Mutating a nanobody against a Bacillales adhesin

The starting design is a 115-residue nanobody (VHH) with no well-defined position on its target, an adhesin from Bacillales, so its contacts cannot be assigned. All structures and changes in binding described here come from calculation, not from experiment.

Target, possibly a single domain of the protein: MIITDQAKSYIEKMMKENGEINLRFTFEGIGCCGPNFGVTLSEQQEDDKVEIINGINVSVDKRVVDATENITLDFEGTEEDGGLVFQNNNSCC

Starting nanobody: QLQLVESGGGLVQAGGSMRLSCAASRNIVLDPMGWHRQAPGKQRELVAKIAFKRTYYADSVKGRFTISRDNTKNTVYLQMNSLKVEDTAVYYCAAPSIGQGWAYWGQGTQVTVSS

Backbone model:
């Protein structure tokens, strides 16, 4: 998993504004290519895979570890119209 | 999984105001959130979107509608002012799924604007 410097910058702003220090990848059910995941600012859960990526504390629900291992968390657009995006090396869906 | 529940809809006179609420089952601070509406016989359309500090509004509602969020309640709001009969629709709260666009939807709340 890669977190770009642009994504890091956005995440750190949100962490400061919300008083959170952990980025969590959540299980969001099963899709056509396996588990769907989301990202939120919340505390680590007991069985999560934990690591530090680009200086960000990251925890991943064990059900989505494989689905998230090759993604890039990036930021696209301008400061006015942009947001977090995921870039996936998997060609399914 | 993310669940979204809308509330606050109902009947209102033209020129009036109404506030819709969307409660999320988890923290949504990093999620883009949107309000969509579907009028009878029309396609569902994006009305307002919020991502971080950025907002988007459809031209038909600019200056009249305001999207906002309360991070402590995991709730998104749509404040609707100067309502018109043409604003009558079912209003849906939505969030995207990665690579799939708007994938999580509430059940919708009816807004009816009478003349």
């Amino acid at each position: 998993m890669i977190i770009t410097d642009q994504a890091k910058s956005y995440i750190e702003k949100m962490m400061k504004e919300n008083g959170e220090i952990n980025l969590r990848f959540t299980f969001e059910g099963i899709g056509c290519c396996g588990p769907n995941f989301g990202v939120t600012l919340s505390e680590q859960q007991e069985d999560d895979k934990v690591e530090i990526i680009n200086g960000i504390n990251v925890s991943v629900d064990k059900r989505v570890v494989d689905a998230t291992e090759n993604i890039t968390l990036d930021f696209e657009g301008t400061e006015e119209d942009g947001g977090l995006v995921f870039q996936n090396n998997n060609s399914c869906c | 999984q993310l669940q979204l529940v809308e509330s606050g809809g109902g009947l209102v006179q033209a020129g009036g105001s109404m506030r819709l609420s969307c409660a999320a089952s988890r923290n949504i601070v990093l999620d883009p959130m949107g309000w969509h509406r579907q009028a009878p016989g029309k396609q569902r359309e994006l009305v307002a979107k919020i991502a971080f500090k950025r907002t988007y509004y459809a031209d038909s509602v600019k200056g009249r509608f305001t999207i906002s969020r309360d991070n402590t309640k995991n709730t998104v709001y749509l404040q609707m002012n100067s309502l018109k009969v043409e604003d009558t629709a079912v209003y849906y709260c939505a969030a995207p799924s990665i690579g799939q666009g708007w994938a999580y939807w509430g059940q919708g709340t009816q807004v009816t604007v009478s003349s």

Residues are numbered sequentially along each chain, without an antibody scheme. Each round mutates the template, the best nanobody so far, in its binding loops CDR1, CDR2 or CDR3.

Round 1. What does D31G do, removing an acidic CDR1 side chain that has no known partner? Prediction: It is disfavored by the calculation, and the nanobody still has no reliable placement. Glycine may loosen the loop, but there are no contacts to check this against.

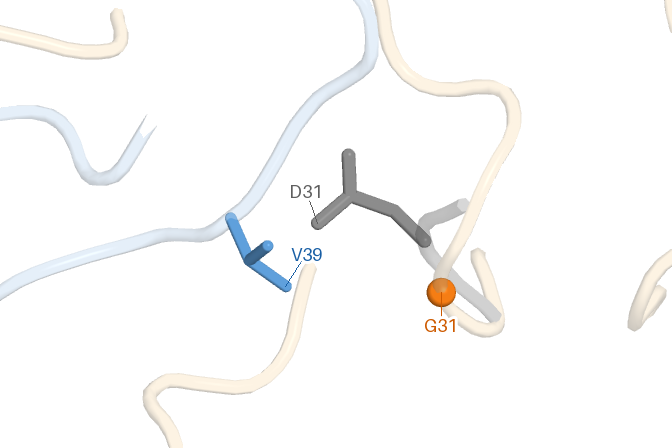
D31G with target V39; in the close-ups, old side chains are gray, new ones orange and target residues blue. Only one of the repeated predictions is pictured each time, with dashes for its possible hydrogen bonds; the text follows the consensus of the predictions, so the two can differ.

Round 2. How does R54K fare, exchanging one positive side chain for another at a CDR2 position with no assigned contacts? Prediction: Computed affinity is about the same, and the template stays. K54 lies against target E80 and D81 and forms a salt bridge with D81. Arginine offers the same charge, which may be why the exchange matters little.

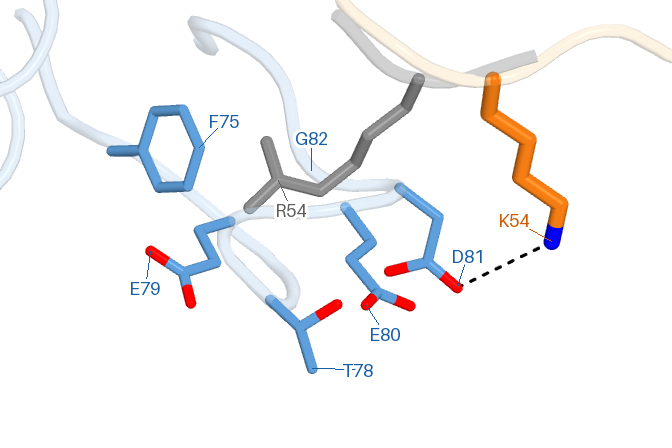
R54K with target F75 and the stretch from T78 to G82.

Round 3. What if S97Y puts an aromatic ring in CDR3, replacing a serine with no established partner? Prediction: Modelled binding is essentially unchanged, and the mutation is not kept. The nanobody's position remains uncertain.

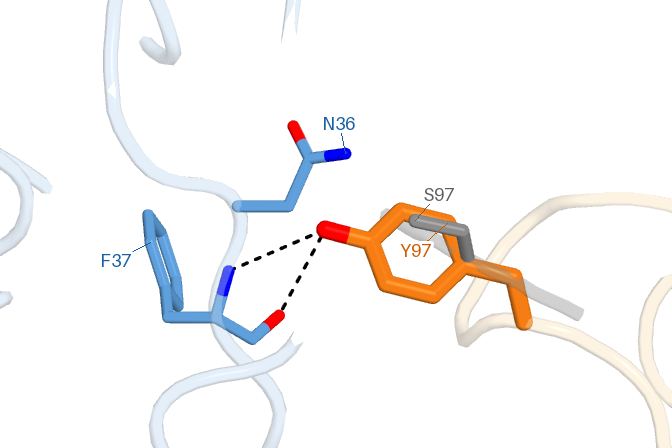
S97Y with target N36 and F37.

Round 4. What follows from V29W+A51N+K53H+I98V, which alters all three loops of the unplaced template, enlarging two side chains and trimming another? Prediction: The set is predicted to destabilize the complex. No dependable arrangement emerges to show why.

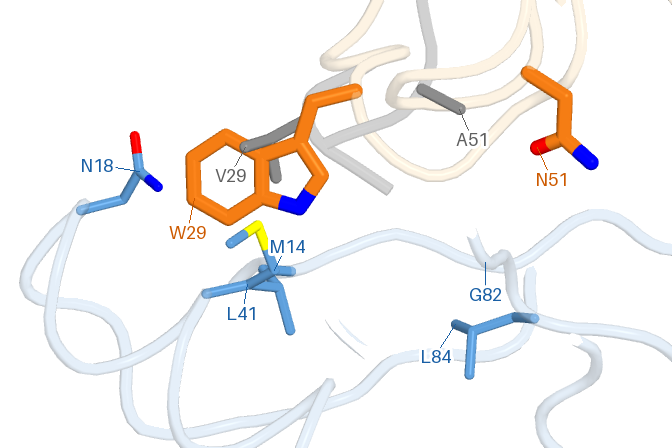
V29W and A51N with target M14, N18, L41, G82 and L84.

Round 5. How does the same template respond when R26L+V29I+S97I+Y104F makes CDR1 and CDR3 more hydrophobic? Prediction: Its predicted affinity falls. The binding geometry is still unresolved, suggesting that this extra nonpolar surface is not enough to define a site.

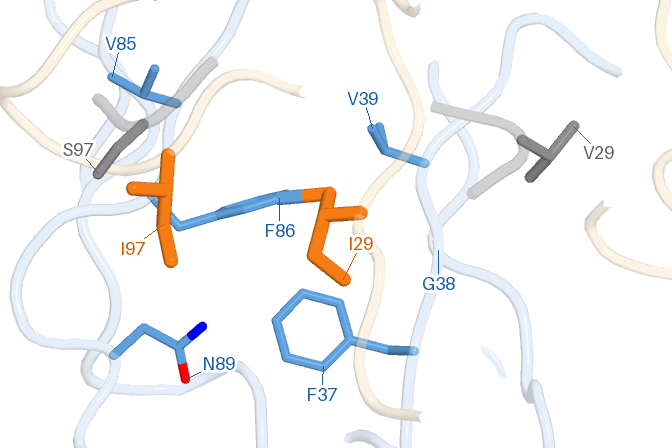
V29I and S97I, with the old binder laid onto the new pose, near target F37, V39, V85 and F86.

Round 6. What about N27D+R54H+I98T, which shifts the charge toward negative and makes CDR3 more polar, again at positions without known partners? Prediction: The predicted effect is negative, with no trustworthy pose. The charge shift may suit this acidic target poorly, but the mutations cannot be separated.

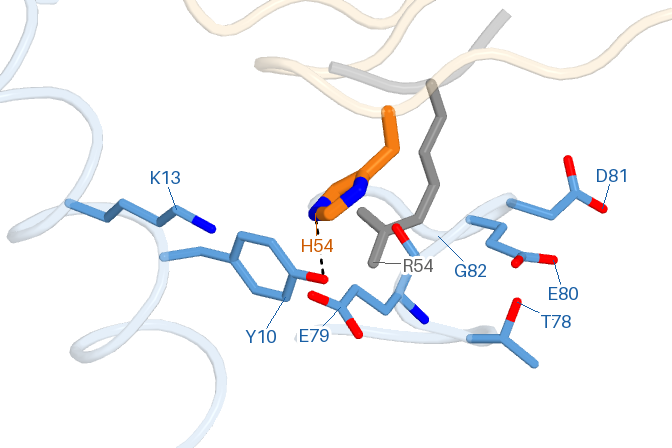
R54H with target Y10, K13 and the stretch from T78 to G82.

Round 7. What happens when V29F+L30S+D31I+I98Q redistributes polar and nonpolar side chains in the unplaced CDR1 and CDR3? Prediction: Predicted affinity is lower. The variant finds no clear position either, so the cause stays open.

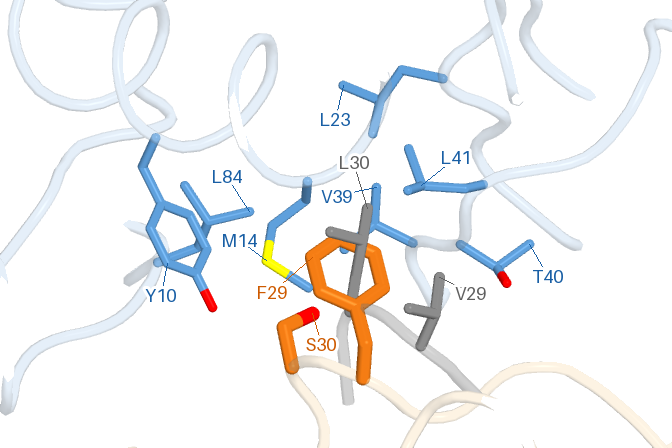
L30S and V29F with target M14, V39, T40, L41 and L84.

Round 8. What comes of R26N+F52M+R54A, which removes two arginines and an aromatic ring, none with assigned contacts? Prediction: The calculation disfavors it, and the starting design remains the template. Lost attraction to the acidic target is plausible, although no reliable structure supports the idea.

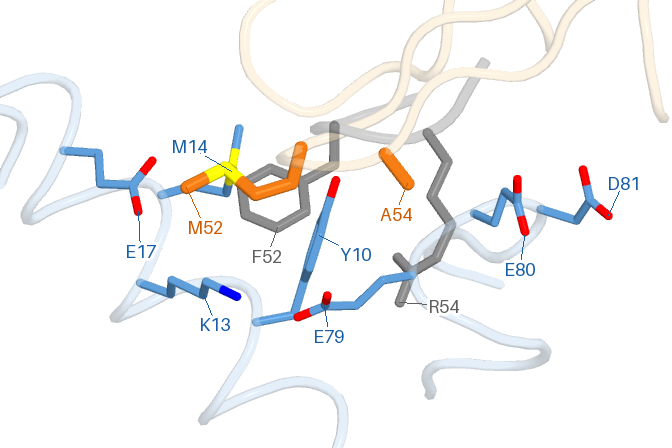
F52M and R54A with target K13, M14, E17, E80 and D81.

Round 9. What does P32T+F52Y+P96E+Y104W do, replacing two prolines and two aromatic residues in loops without known partners? Prediction: Predicted affinity rises sharply, and this becomes the template. The nanobody now has a defined position, with its Y52 against Y10, K13, M14 and E17 of a target helix. Its T32, E96 and W104 make no consistent contact. Removing the prolines may let the loops adopt a better-fitting shape while Y52 engages the helix, but no single mutation can take the credit.

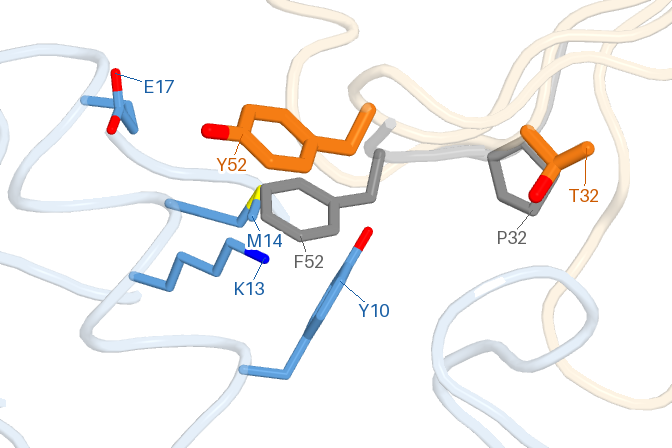
F52Y and P32T with target Y10, K13, M14 and E17.

Round 10. In CDR1, N27 hydrogen-bonds to target T40 through both backbone and side chain. What is the effect of N27Y? Prediction: It is predicted to destabilize the complex greatly. Y27 keeps the backbone bond, hydrogen-bonds to target N18, and rests against N18, E20 and L41. The side-chain bond to T40 is gone. Despite its added contacts, the ring may be too bulky for a position suited to a small amide.

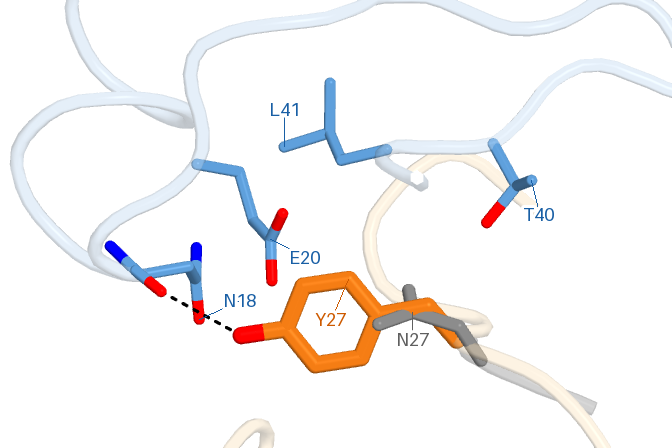
N27Y with target N18, E20, T40 and L41.

Round 11. How does N27L+L30F+D31F+I98Y fare? In the template, N27 bonds to target T40, L30 nestles among M14, V39, T40, L41 and L84, D31 grazes V39, and I98 lies on L84, V85 and F86. Prediction: Computed affinity is far lower, and the defined pose disappears. Three new rings may overcrowd the interface, and leucine cannot form the side-chain hydrogen bond of N27.

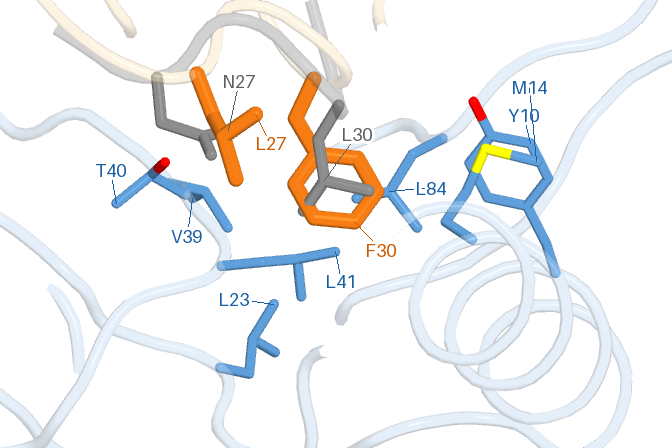
L30F and N27L with target M14, V39, T40, L41 and L84.

Round 12. What about D31N+A51S+I98G? Binder D31 only brushes target V39, A51 has no consistent partner, and I98 covers the target strand from L84 to F86. Prediction: The combination is favored by the calculation and becomes the template. G98 forms backbone-to-backbone hydrogen bonds with target L84 and F86. N31 still brushes V39, and S51 just reaches target E80 and D81. Glycine may let CDR3 approach the strand closely enough to pair with it, and losing a negative charge may also help, though neither is tested alone.

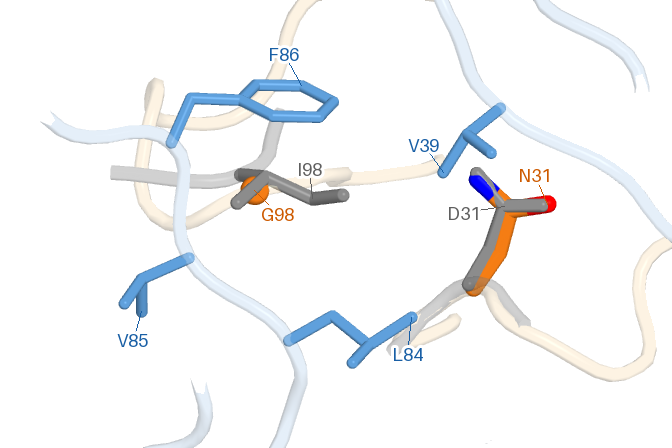
I98G and D31N with target V39, L84, V85 and F86.

Round 13. Binder N27 now bonds through its backbone to target T40 and through its side chain to the backbone of L41. What does the similarly shaped N27D do? Prediction: The predicted effect is strongly negative. D27 retains both bonds and adds another to T40, so the contacts do not explain the loss. There may be a cost to partly burying a negative charge near target E20.

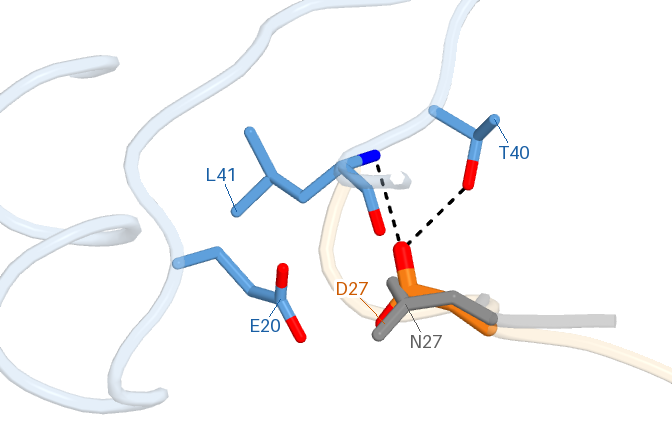
N27D with target E20, T40 and L41.

Round 14. What results from L30I+Y52F+Q100H? Binder L30 occupies the patch around target M14, V39 and L41, and Q100 leans on F86. Y52 contacts target K13, M14, E17 and E80, with a hydrogen bond to E17. Prediction: Predicted affinity falls steeply, and the nanobody can no longer be placed reliably. Phenylalanine lacks the hydroxyl for bonding to E17, and isoleucine branches closer to the backbone than leucine, which may spoil the fit. Any of the three mutations could contribute.

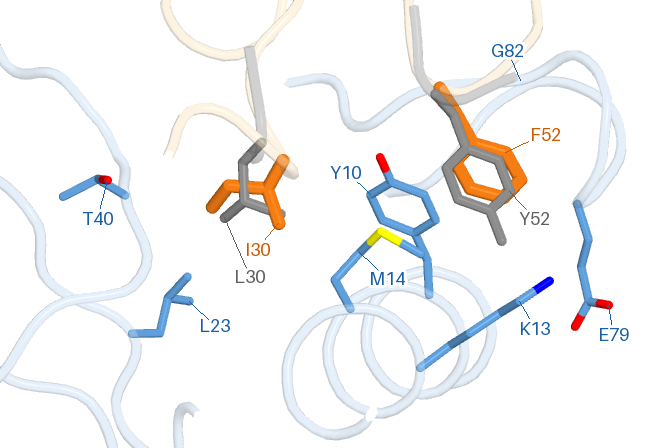
L30I and Y52F with target Y10, K13, M14, L23 and T40.

Round 15. In CDR3, S97 makes only glancing contact with target V39 and F86. What does S97R change? Prediction: It is predicted to stabilize the complex and is carried into the template. R97 lies against target N36 and F86. Its long side chain probably reaches surface that serine cannot, and its charge may suit the acidic target, although no salt bridge appears. Tyrosine and isoleucine were tried here only on the unplaced starting design, so they offer no direct comparison.

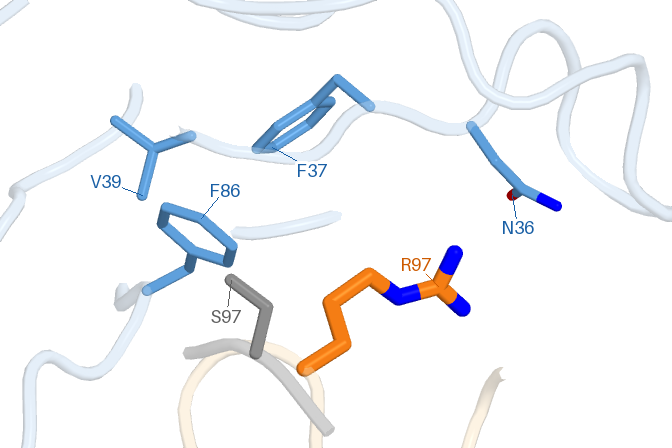
S97R with target N36, F37, V39 and F86.

Round 16. Nearby in CDR3, G99 skims target L84 and V85. What if G99M gives it a side chain? Prediction: Modelled affinity hardly moves, and the template keeps glycine. M99 meets target G82 and G83 and pairs its backbone with L84, while binder Q100 gains contacts with V85 and F86. However, binder S51 loses its contact with target D81, and K53 and R54 lose their backbone bonds to E80. The gains in CDR3 appear to be offset in CDR2.

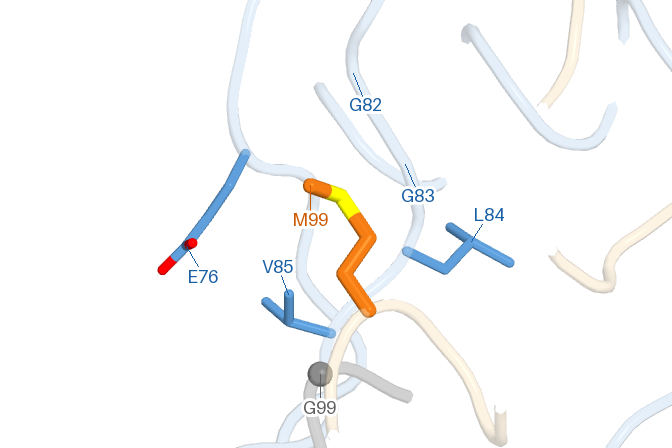
G99M with target E76, G82, G83, L84 and V85.

Round 17. How does Y52F+R54G+G98F turn out? Binder Y52 sits on the target helix and bonds to E17, R54 pairs its backbone with E80 and touches D81, and G98 pairs with F86. Prediction: The calculation strongly disfavors it, and no dependable pose remains. Three anchors may be disturbed together, through a missing hydroxyl, a more flexible CDR2 and a ring where CDR3 runs close to the target.

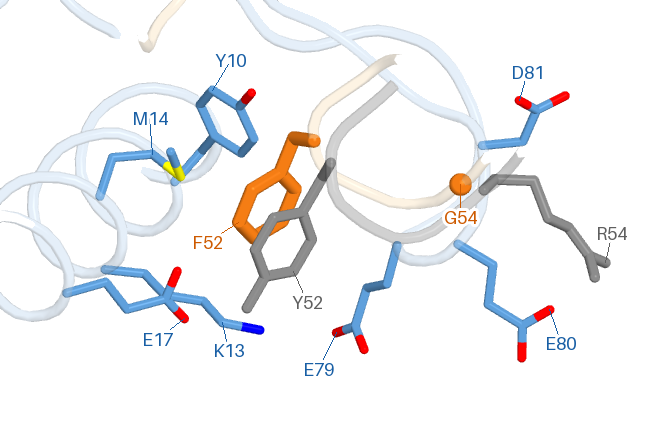
Y52F and R54G with target K13, M14, E17, E80 and D81.

Round 18. What does R26L+K53H+G98N+Q100L do? Binder R26 rests on target T26 and forms a salt bridge with E28, K53 and G98 pair their backbones with E80 and F86 respectively, and Q100 grazes N89. Prediction: Predicted affinity is much lower. L26 scarcely reaches T26 and E28, H53 has no stable contact, N98 touches F86 without the backbone bond, and L100 still grazes N89. Binder Y52 gains a bond to target K13, but Q1 loses contact with G29, S51 with D81, and R54 loses its bond to E80. The missing salt bridge and backbone bonds are the likely cost.

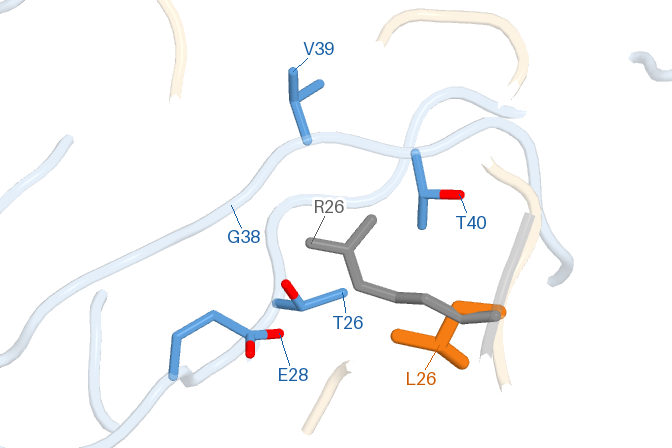
R26L with target T26, E28, G38, V39 and T40.

The best design overall is the template from round 15, which carries D31N+P32T+A51S+F52Y+P96E+S97R+I98G+Y104W. Its predicted affinity is far higher than that of the start, and its interface is modelled with moderate confidence.

Final nanobody: QLQLVESGGGLVQAGGSMRLSCAASRNIVLNTMGWHRQAPGKQRELVAKISYKRTYYADSVKGRFTISRDNTKNTVYLQMNSLKVEDTAVYYCAAERGGQGWAWWGQGTQVTVSS

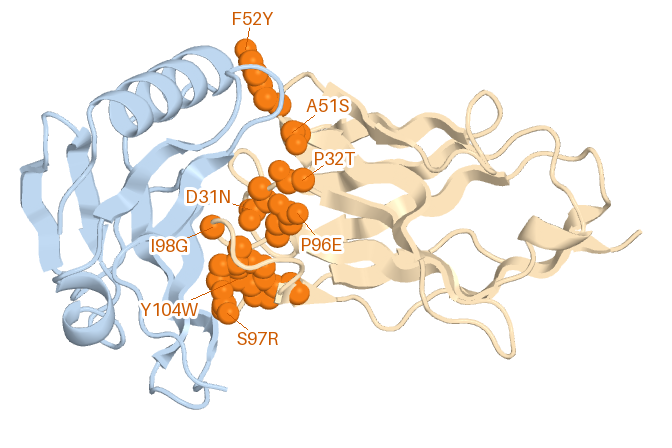
The final complex, with the target pale blue, the binder pale orange and side chains that differ from the start as orange spheres.

What does this target want from a binder? In CDR1, the predictions favor a small neutral amide at position 27, bonding to target T40 and L41. This is the clearest preference, since tyrosine and aspartate each sharply lower predicted affinity on their own. Aliphatic V29 and L30 cover the patch around target M14 and L41, and positive R26 pairs with target E28, though these positions were only mutated in groups.

In CDR2, the predictions favor tyrosine at 52, with its ring on the target helix and a hydrogen bond to E17, while the backbones of K53 and R54 hold target E80. In CDR3, they favor arginine at 97 against target N36 and F86, a gain seen in isolation, and glycine at 98 for backbone pairing with F86. Binder W104 adds packing and a hydrogen bond to target E28. The support for Y52, G98, W104 and the removal of the prolines at 32 and 96 comes from combined mutations.

The predictions argue against bulk or negative charge at binder position 27, and against combinations that put rings at 30 or 98, remove the hydroxyl at 52, or give up the salt bridge at 26. Extra contacts alone do not ensure higher predicted affinity, especially when one loop gains them as another loses its backbone hydrogen bonds.